# Substitutions in a minibinder against Lct14

The target is Lct14 from Streptomyces, or possibly one domain of it.

Target sequence: MARQSRAIRTREALEQSAAEVFAREGFVRASLPLISQAAGVSRGALHFHFGSKDDLARAIEKEAGARMERVLARVQENQGRAALQLVVDATHGLMEGVANDAVVRAGFRLDADVARESSVDLWGRWRAWVRAMLVRAERSGGAGGPGCPGSRRGARSSWP

Starting minibinder: SEEEEDEKEAKEALEIIKSFRNGASPIEIFAFVLQILNELIALYPMQKKRREKKMALIKKYVKELLKSPNPQAREAARIVIDFVEKYFG

Predicted complex (target, then binder):
């Protein structure tokens, strides 16, 4: 039991450190020695948990996808809102993830990296969800215009 | 080149925005705005210099949306403005 819990914590530390490195550097420039050092684990421990840099990247993309799905599920709990408003809310939720969660940020960075073929396709899944919601808005009359927080304020009119 | 692709994309985007004056539906305009918001999300982790180039293009799109006689296009600009102010300061 204690050995299993410690292994889980080690893998989580590696994933968090790897996410921070991938989000900053991208896949090609990311360094496994730097990741293991940042996580406070040996190179051997890193290789015990992940067979390659690509395996680590795929694990992060999978977790980022799970976090994106939780954002989408939470937004959709608001059944009374128009479909377009749900899309605005989800867009803010995704942006909050990218801004505040290294795993989400890394996942979307890795998904867009031209050096890799992504099997998770985070951007594609997000765009497909948005398209489905736009279709729903056309069908159900959920076309009440989306509200944008602060849209009626002109205090920051630095825009041309 | 990357700069030539950006210029081509910007010209195409500006043409789409100008076309909204011809009666684009609210959903078509909103779909276009979501493409801009997706670009902003993708920009967030990028290096400052590259972000500045892309942000300048997005500001051009906002300018053109604000000039539109279509009230839905002007509201679309405000959605983008509010998003930029909240996350990019």
């Amino acid at each position: 039991m204690a050995r299993q819990s410690r292994a889980i914590r080690t893998r989580e530390a590696l994933e968090q450190s790897a996410a921070e490195v991938f989000a900053r550097e991208g896949f090609v420039r990311a360094s496994l020695p730097l990741i293991s050092q940042a996580a406070g684990v040996s190179r051997g421990a890193l290789h015990f948990h992940f067979g390659s840099k690509d395996d680590l990247a795929r694990a992060i993309e999978k977790e980022a996808g799970a976090r994106m799905e939780r954002v989408l599920a939470r937004v959709q709990e608001n059944q009374g809102r128009a479909a377009l408003q749900l899309v605005v809310d989800a867009t803010h939720g995704l942006m909050e993830g990218v801004a505040n969660d290294a795993v989400v940020r890394a996942g979307f960075r890795l998904d867009a990296d031209v050096a890799r073929e992504s099997s998770v396709d985070l951007w594609g899944r997000w765009r497909a969800w948005v398209r489905a919601m736009l279709v729903r808005a056309e069908r159900s009359g959920g076309a009440g215009g989306p509200g944008c927080p602060g849209s009626r304020r002109g205090a920051r009119s630095s825009w041309p | 080149s990357e700069e030539e692709e950006d210029e081509k994309e910007a010209k195409e985007a500006l043409e789409i925005i100008k076309s909204f004056r011809n009666g684009a539906s609210p959903i078509e305009i909103f779909a276009f705005v979501l493409q801009i918001l997706n670009e902003l999300i993708a920009l967030y982790p990028m290096q400052k210099k590259r972000r500045e180039k892309k942000m300048a293009l997005i500001k051009k799109y906002v300018k053109e949306l604000l000039k539109s006689p279509n009230p839905q296009a002007r509201e679309a600009a405000r959605i983008v403005i509010d998003f930029v102010e909240k996350y990019f300061g």

None of these binders was made or tested, and every structure and binding effect described is a prediction.

## F30L and A31L

In the binder's second helix, F30 lies against target L84, V87, V88 and L134, while A31 grazes L134. Both become leucine. The predicted effect is strongly negative, and the starting design remains the reference, the design to beat. The mutant has no reliable binding pose. Leucine may cover this hydrophobic patch less well than a ring, or crowd the interface at position 31.

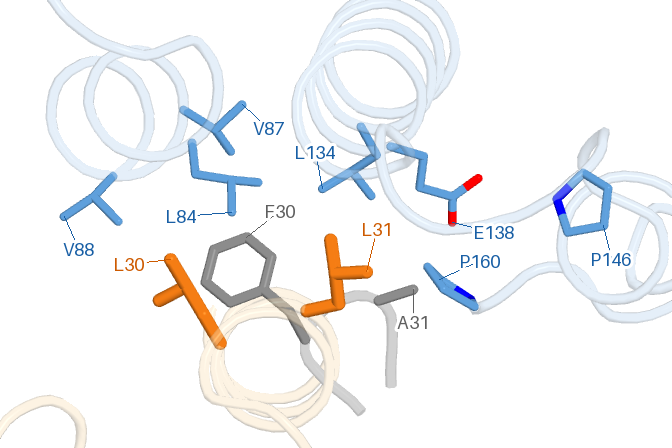
F30L and A31L near target L84, V87, V88 and L134, with old side chains in gray, new ones in orange and target residues in blue. Throughout, dashed lines are the polar contacts of just the one model drawn; some don't hold up in repeat predictions, and the text doesn't count them.

## I27F and V84L

Binder I27, in helix 2, rests on target E138; binder V84, in helix 4, has no lasting target contact. This mutant is predicted to bind far more weakly. F27 adds target L134 and position 84 still touches nothing, but binder N38, I41 and Y87 lose packing on target W123, V98 and H92, respectively. A local gain seems to come at the expense of fit elsewhere.

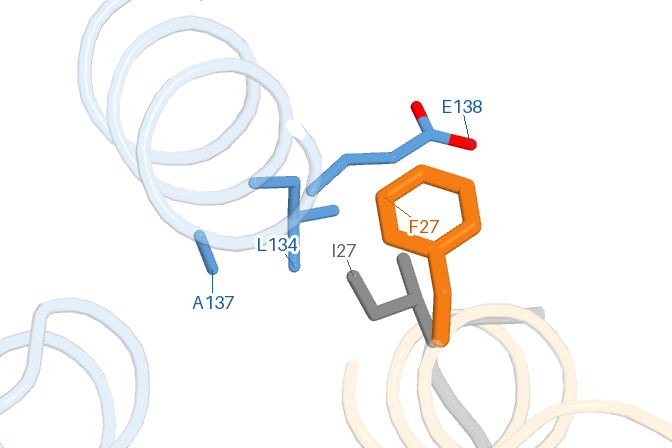
I27F beside target L134, A137 and E138.

## K59A and F83V

K59, in helix 3, makes no regular contact with the target, whereas F83, in helix 4, covers target T91, H92 and M95. Shrinking both is expected to hurt greatly. No dependable pose emerges, plausibly because valine cannot span the surface the ring covered.

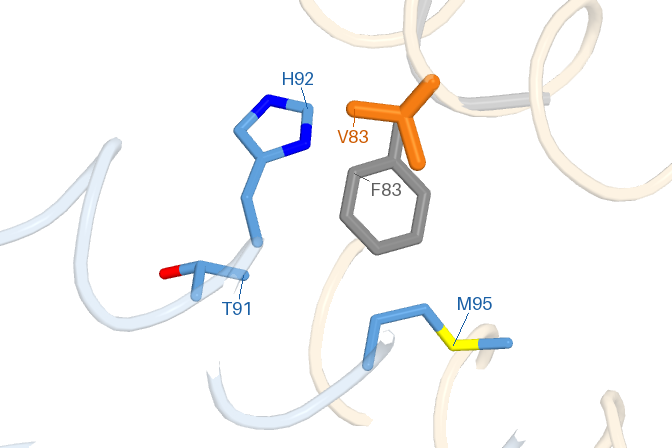
F83V, overlaid on the reference pose, with target T91, H92 and M95.

## L34K, A42V and K86R

Along helix 2, L34 touches target V87 and L134, and A42 touches target W123. In helix 4, K86 forms a salt bridge with target E96. The mutant is far inferior by the score. It docks differently: K34 meets target H92, V42 loses contact, and R86 lies on target L134 and pairs with E138. Placing a charge against a hydrophobic patch may be what displaces it.

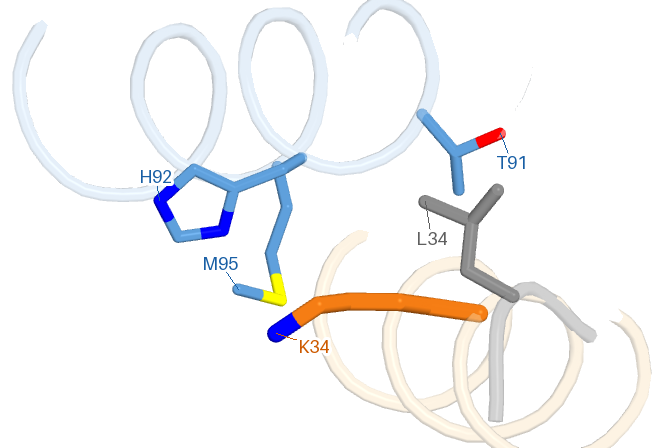
L34K with target T91, H92 and M95, the old binder overlaid on the new pose.

## Y44I and E85K

Y44, in helix 2, sits against target M95, V98 and A99. E85, in helix 4, has no consistent target partner. Together the substitutions have a large negative predicted effect. The model finds no convincing pose, so contacts cannot tell us whether the branched isoleucine or the charge reversal is responsible.

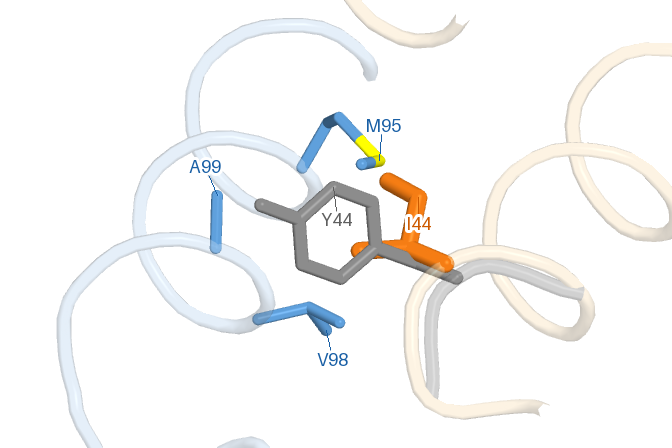
Y44I, overlaid on the reference pose, with target M95, V98 and A99.

## F30Y and N38E

Binder F30 occupies the target patch of L84, V87, V88 and L134. Two turns along, N38 touches target W123 and hydrogen-bonds to W126. The mutant is predicted to bind more tightly and becomes the reference.

In its shifted pose, Y30 keeps only target L84, while E38 lies against W123 and R127 and forms a salt bridge with the arginine. That charge pair is an attractive explanation, although the two substitutions are not separated here.

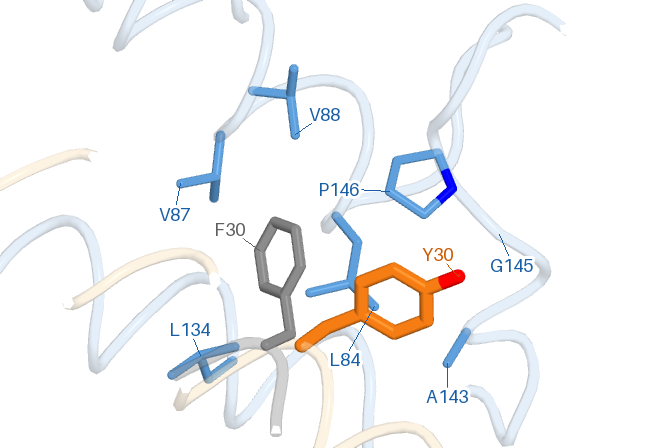
F30Y among target L84, V87, V88, L134 and P146.

## R78Y and V84P

Both positions are in the binder's fourth helix. R78 brushes target R152, and V84 now touches target W159. These substitutions are expected to hurt badly.

The pose shifts, Y78 meets target R156, and P84 has no stable contact. Binder P45 gains target R109, but I27 loses target A137, Y44 loses M95, and K86 loses its salt bridge to E96. Proline lacks a backbone NH and may distort this helix.

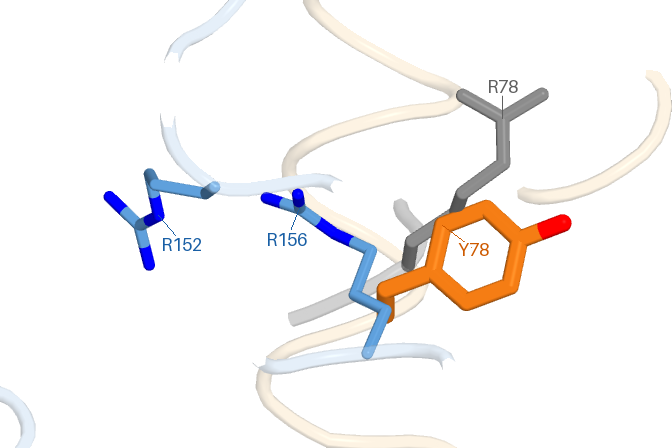
R78Y with target R152 and R156.

## Y44E and R78Q

Binder Y44 covers target M95, V98 and A99, while R78 only skims target R152. By the score, the mutant falls far below the reference. It cannot be placed reliably on the target. A likely cause is the cost of stripping water from glutamate against three nonpolar side chains.

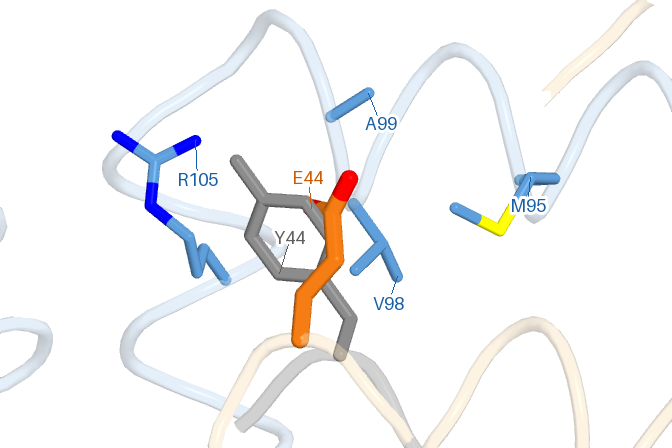
Y44E, overlaid on the reference pose, near target M95, V98, A99 and R105.

## L37D and E38L

These neighbors in helix 2 have different jobs: L37 rests on target T91, and E38 touches target W123 and pairs with R127. Predicted binding is much weaker, with no trustworthy pose. The substitutions remove a salt bridge and put a charge where leucine was packed, and either could be costly.

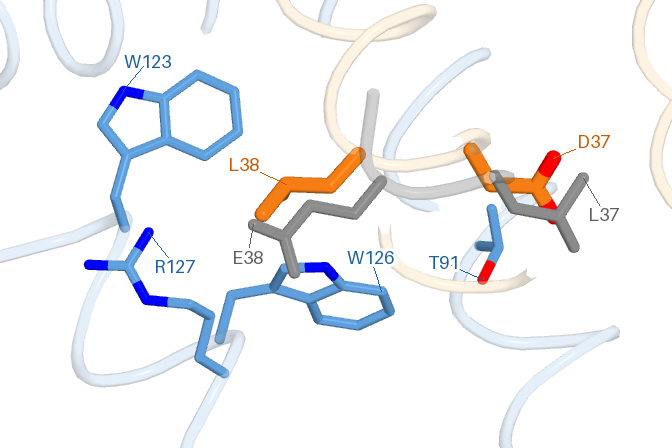
L37D and E38L with target T91, W123, W126 and R127.

## Y30F and Y44R

Binder Y30, which touches target L84, reverts to phenylalanine, and Y44 over target M95, V98 and A99 becomes arginine. The predicted effect is sharply negative, and the pose is left uncertain. Because the starting design docks with F30, suspicion falls mainly on arginine's charge facing a nonpolar patch.

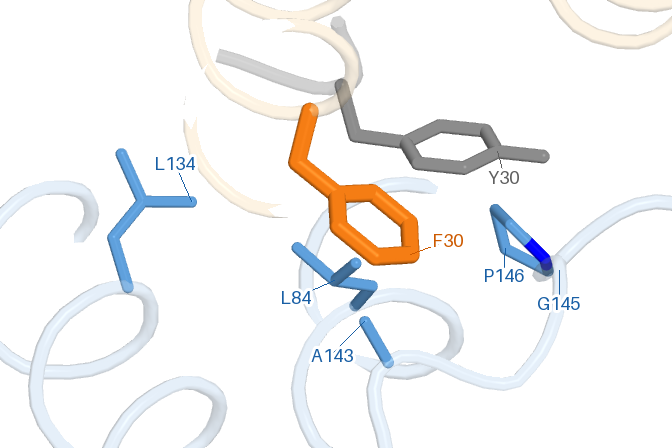
Y30F, overlaid on the reference pose, near target L84, L134 and P146.

## P45L and V84I

P45, in helix 2, is only just within reach of target R109, and binder V84 touches target W159. The pair is expected to help, and this mutant takes over as the reference.

L45 reaches target V98, R105 and F108, while I84 has no persistent contact. As the pose shifts, binder A13 and F32 gain target W159 and Y30 gains V88, though binder F88 leaves M95. Leucine probably fills space that proline could not, but I84 may contribute indirectly.

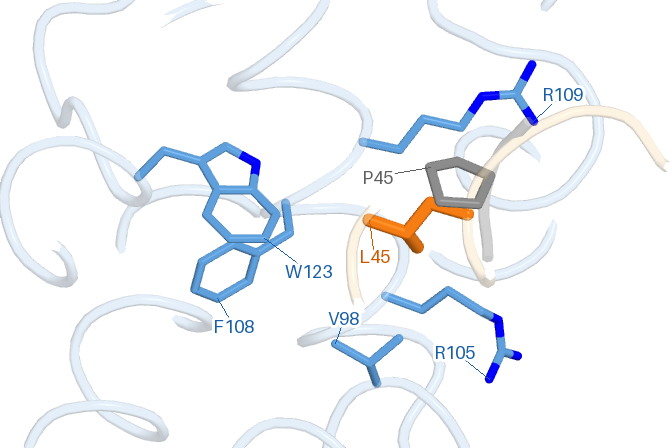
P45L with target V98, R105, F108 and R109, the old binder overlaid on the new pose.

## L34F, Q35R and F83Y

In the reference, L34 touches target V87, Q35 touches target W159, and F83 covers target T91, H92 and M95. The predicted effect is roughly neutral, so the reference stands.

F34 spreads over target L84, V87, V88, V130 and L134. Y83 keeps the old contacts and hydrogen-bonds to the T91 backbone. R35 lies on target W159 and P160 and bonds to the S158 backbone, but approaches the like-charged R127. That repulsion, along with lost packing by binder Y30, L45 and I79, may cancel the gains.

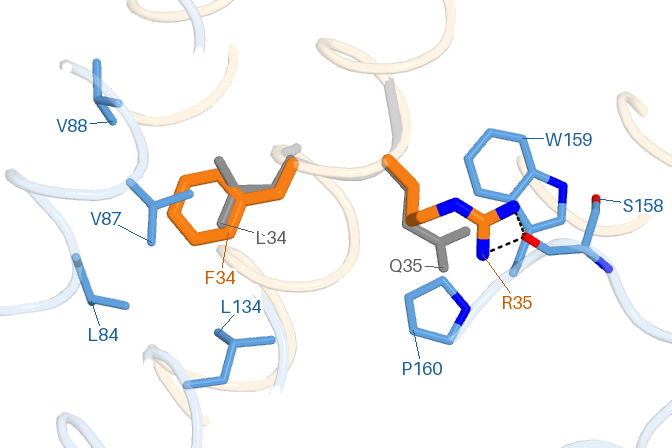
L34F and Q35R with target L84, V87, V88, L134, S158, W159 and P160.

## Q72H and Y87H

In helix 4, Q72 has no settled target contact, while Y87 lies against target H92, M95 and E96 and hydrogen-bonds to H92 and E96. The mutant is about level by the score and is not carried forward.

H72 also stays clear of the target. H87 retains a hydrogen bond to H92 and contact with M95, while small gains and losses occur elsewhere. The tyrosine's bond to E96 therefore appears dispensable.

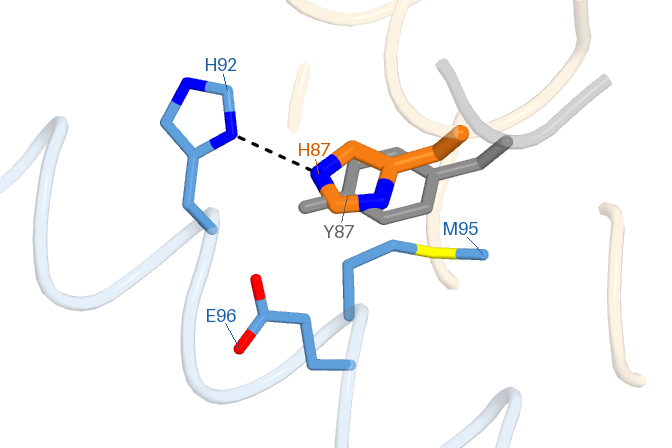
Y87H beside target H92, M95 and E96.

## E9D, Q35E and L37F

E9, in helix 1, lightly touches target S157 and W159. Binder Q35 rests on W159, and L37 on target T91. This mutant is predicted to bind more weakly.

Neither D9 nor E35 holds on to the target, while F37 stays on T91. The pose shifts, costing binder I79 and Y87 their packing on target V88 and H92. A looser hold on the W159 loop or crowding by the new ring could explain the decline.

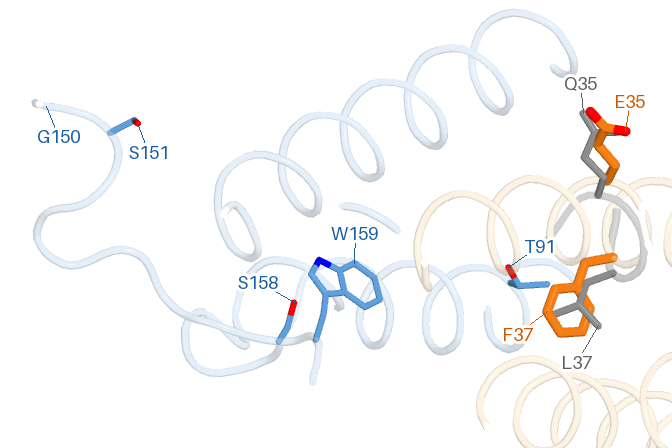
Q35E and L37F near target T91, S158 and W159.

## E9Y, A13L and L45K

In helix 1, E9 grazes target S157 and W159, and A13 sits against W159. Binder L45 contacts target V98, R105 and F108. The substitutions are expected to hurt severely, and no credible pose is found. Lysine may be repelled by target R105 and R109, and the larger helix 1 residues may leave too little room for the tryptophan.

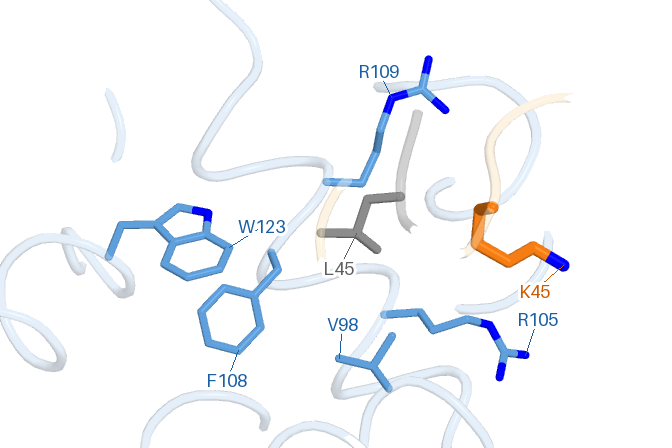
L45K near target V98, R105, F108 and R109.

## L34N, L37M and F83I

Binder L34 touches target V87, L37 touches T91, and F83 spans T91, H92 and M95. The mutant proves markedly inferior by the score.

In a shifted pose, N34 moves to target V130, M37 keeps T91, and I83 retains only H92 and M95. Binder A13, F32 and Q35 all lose target W159, although K59 picks it up. A polar residue at 34 and the missing ring at 83 probably weaken the central packing.

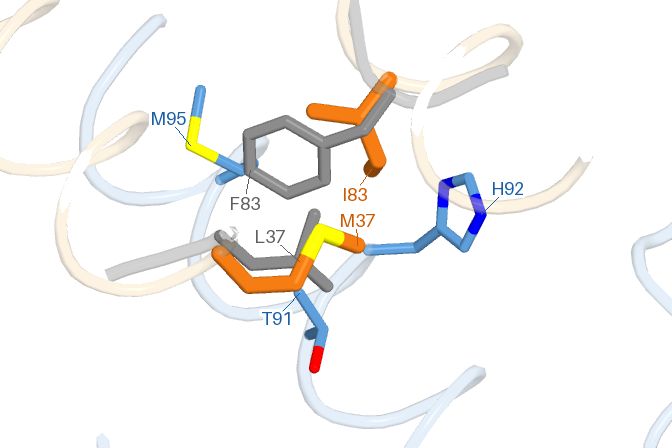
L37M and F83I with target T91, H92 and M95, the old binder overlaid on the new pose.

## E39H, Y44P and Y87H

Binder E39, in helix 2, makes glancing contact with target W159. Y44 covers target M95, V98 and A99, and Y87 engages target H92, M95 and E96. The predicted effect is positive, making this mutant the reference.

H39 settles against W159, P44 keeps M95 and V98, and H87 touches H92 and M95 while hydrogen-bonding to H92. Binder E12 gains a bond to the target S158 backbone, Q35 gains P160 and L34 gains L134, though Y30, I41 and L45 each lose some packing.

Y87H earlier appeared in a neutral mutant, which points tentatively to the other two substitutions. Histidine offers tryptophan a ring to pack against. Proline is compact and nonpolar, and since the mutant with isoleucine at 44 fared poorly, backbone shape may matter too.

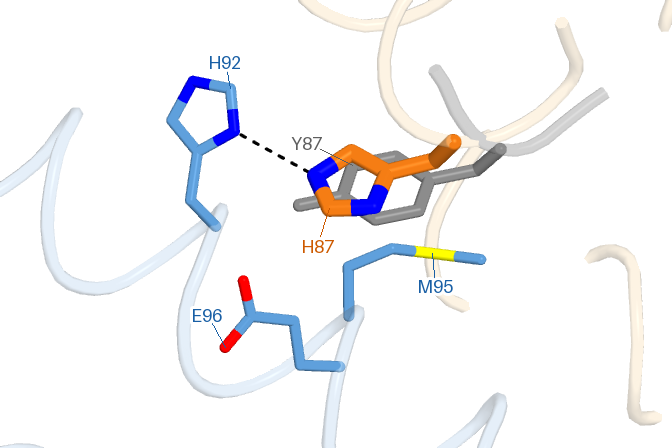
Y87H with target H92, M95 and E96.

## The resulting design

The best design carries F30Y, N38E, E39H, Y44P, P45L, V84I and Y87H. It has a confidently modelled interface and is predicted to bind far more tightly than the starting minibinder.

Final sequence: SEEEEDEKEAKEALEIIKSFRNGASPIEIYAFVLQILEHLIALPLMQKKRREKKMALIKKYVKELLKSPNPQAREAARIVIDFIEKHFG

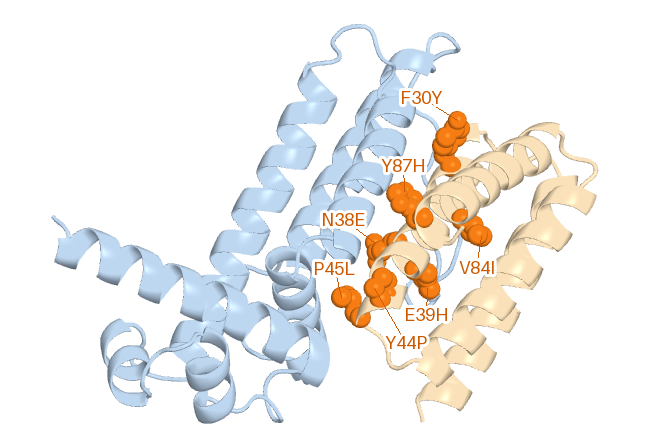
The final complex, with the target in pale blue, the binder in pale orange and side chains that differ from the start as orange spheres.

## What Lct14 wants from a binder

The predictions favor a largely hydrophobic face on binder helix 2: an aromatic ring at 30 against target L84, leucine or possibly phenylalanine at 34 against V87 and L134, leucine at 37 on T91, and isoleucine at 41 on L94 and M95. Further along, they favor proline at 44 over target M95 and V98, and leucine at 45 against R105, F108 and R109. Helix 4 does best with an aromatic ring at 83 over target T91, H92 and M95, and histidine or tyrosine at 87 to hydrogen-bond with H92.

The preferred charges have opposite partners: binder E38 with target R127, and K86 with target E96. The target's W159 loop offers a further hold, where binder A13, F32, Q35 and H39 gather around the indole ring.

The predictions argue against charges at 34, 37, 44 and 45, smaller aliphatic residues at 30 and 83, and proline at 84. Because every substitution is tried in combination, these preferences are inferences. Extra contacts alone do not ensure tighter predicted binding, so judge each new side chain by how the whole interface responds.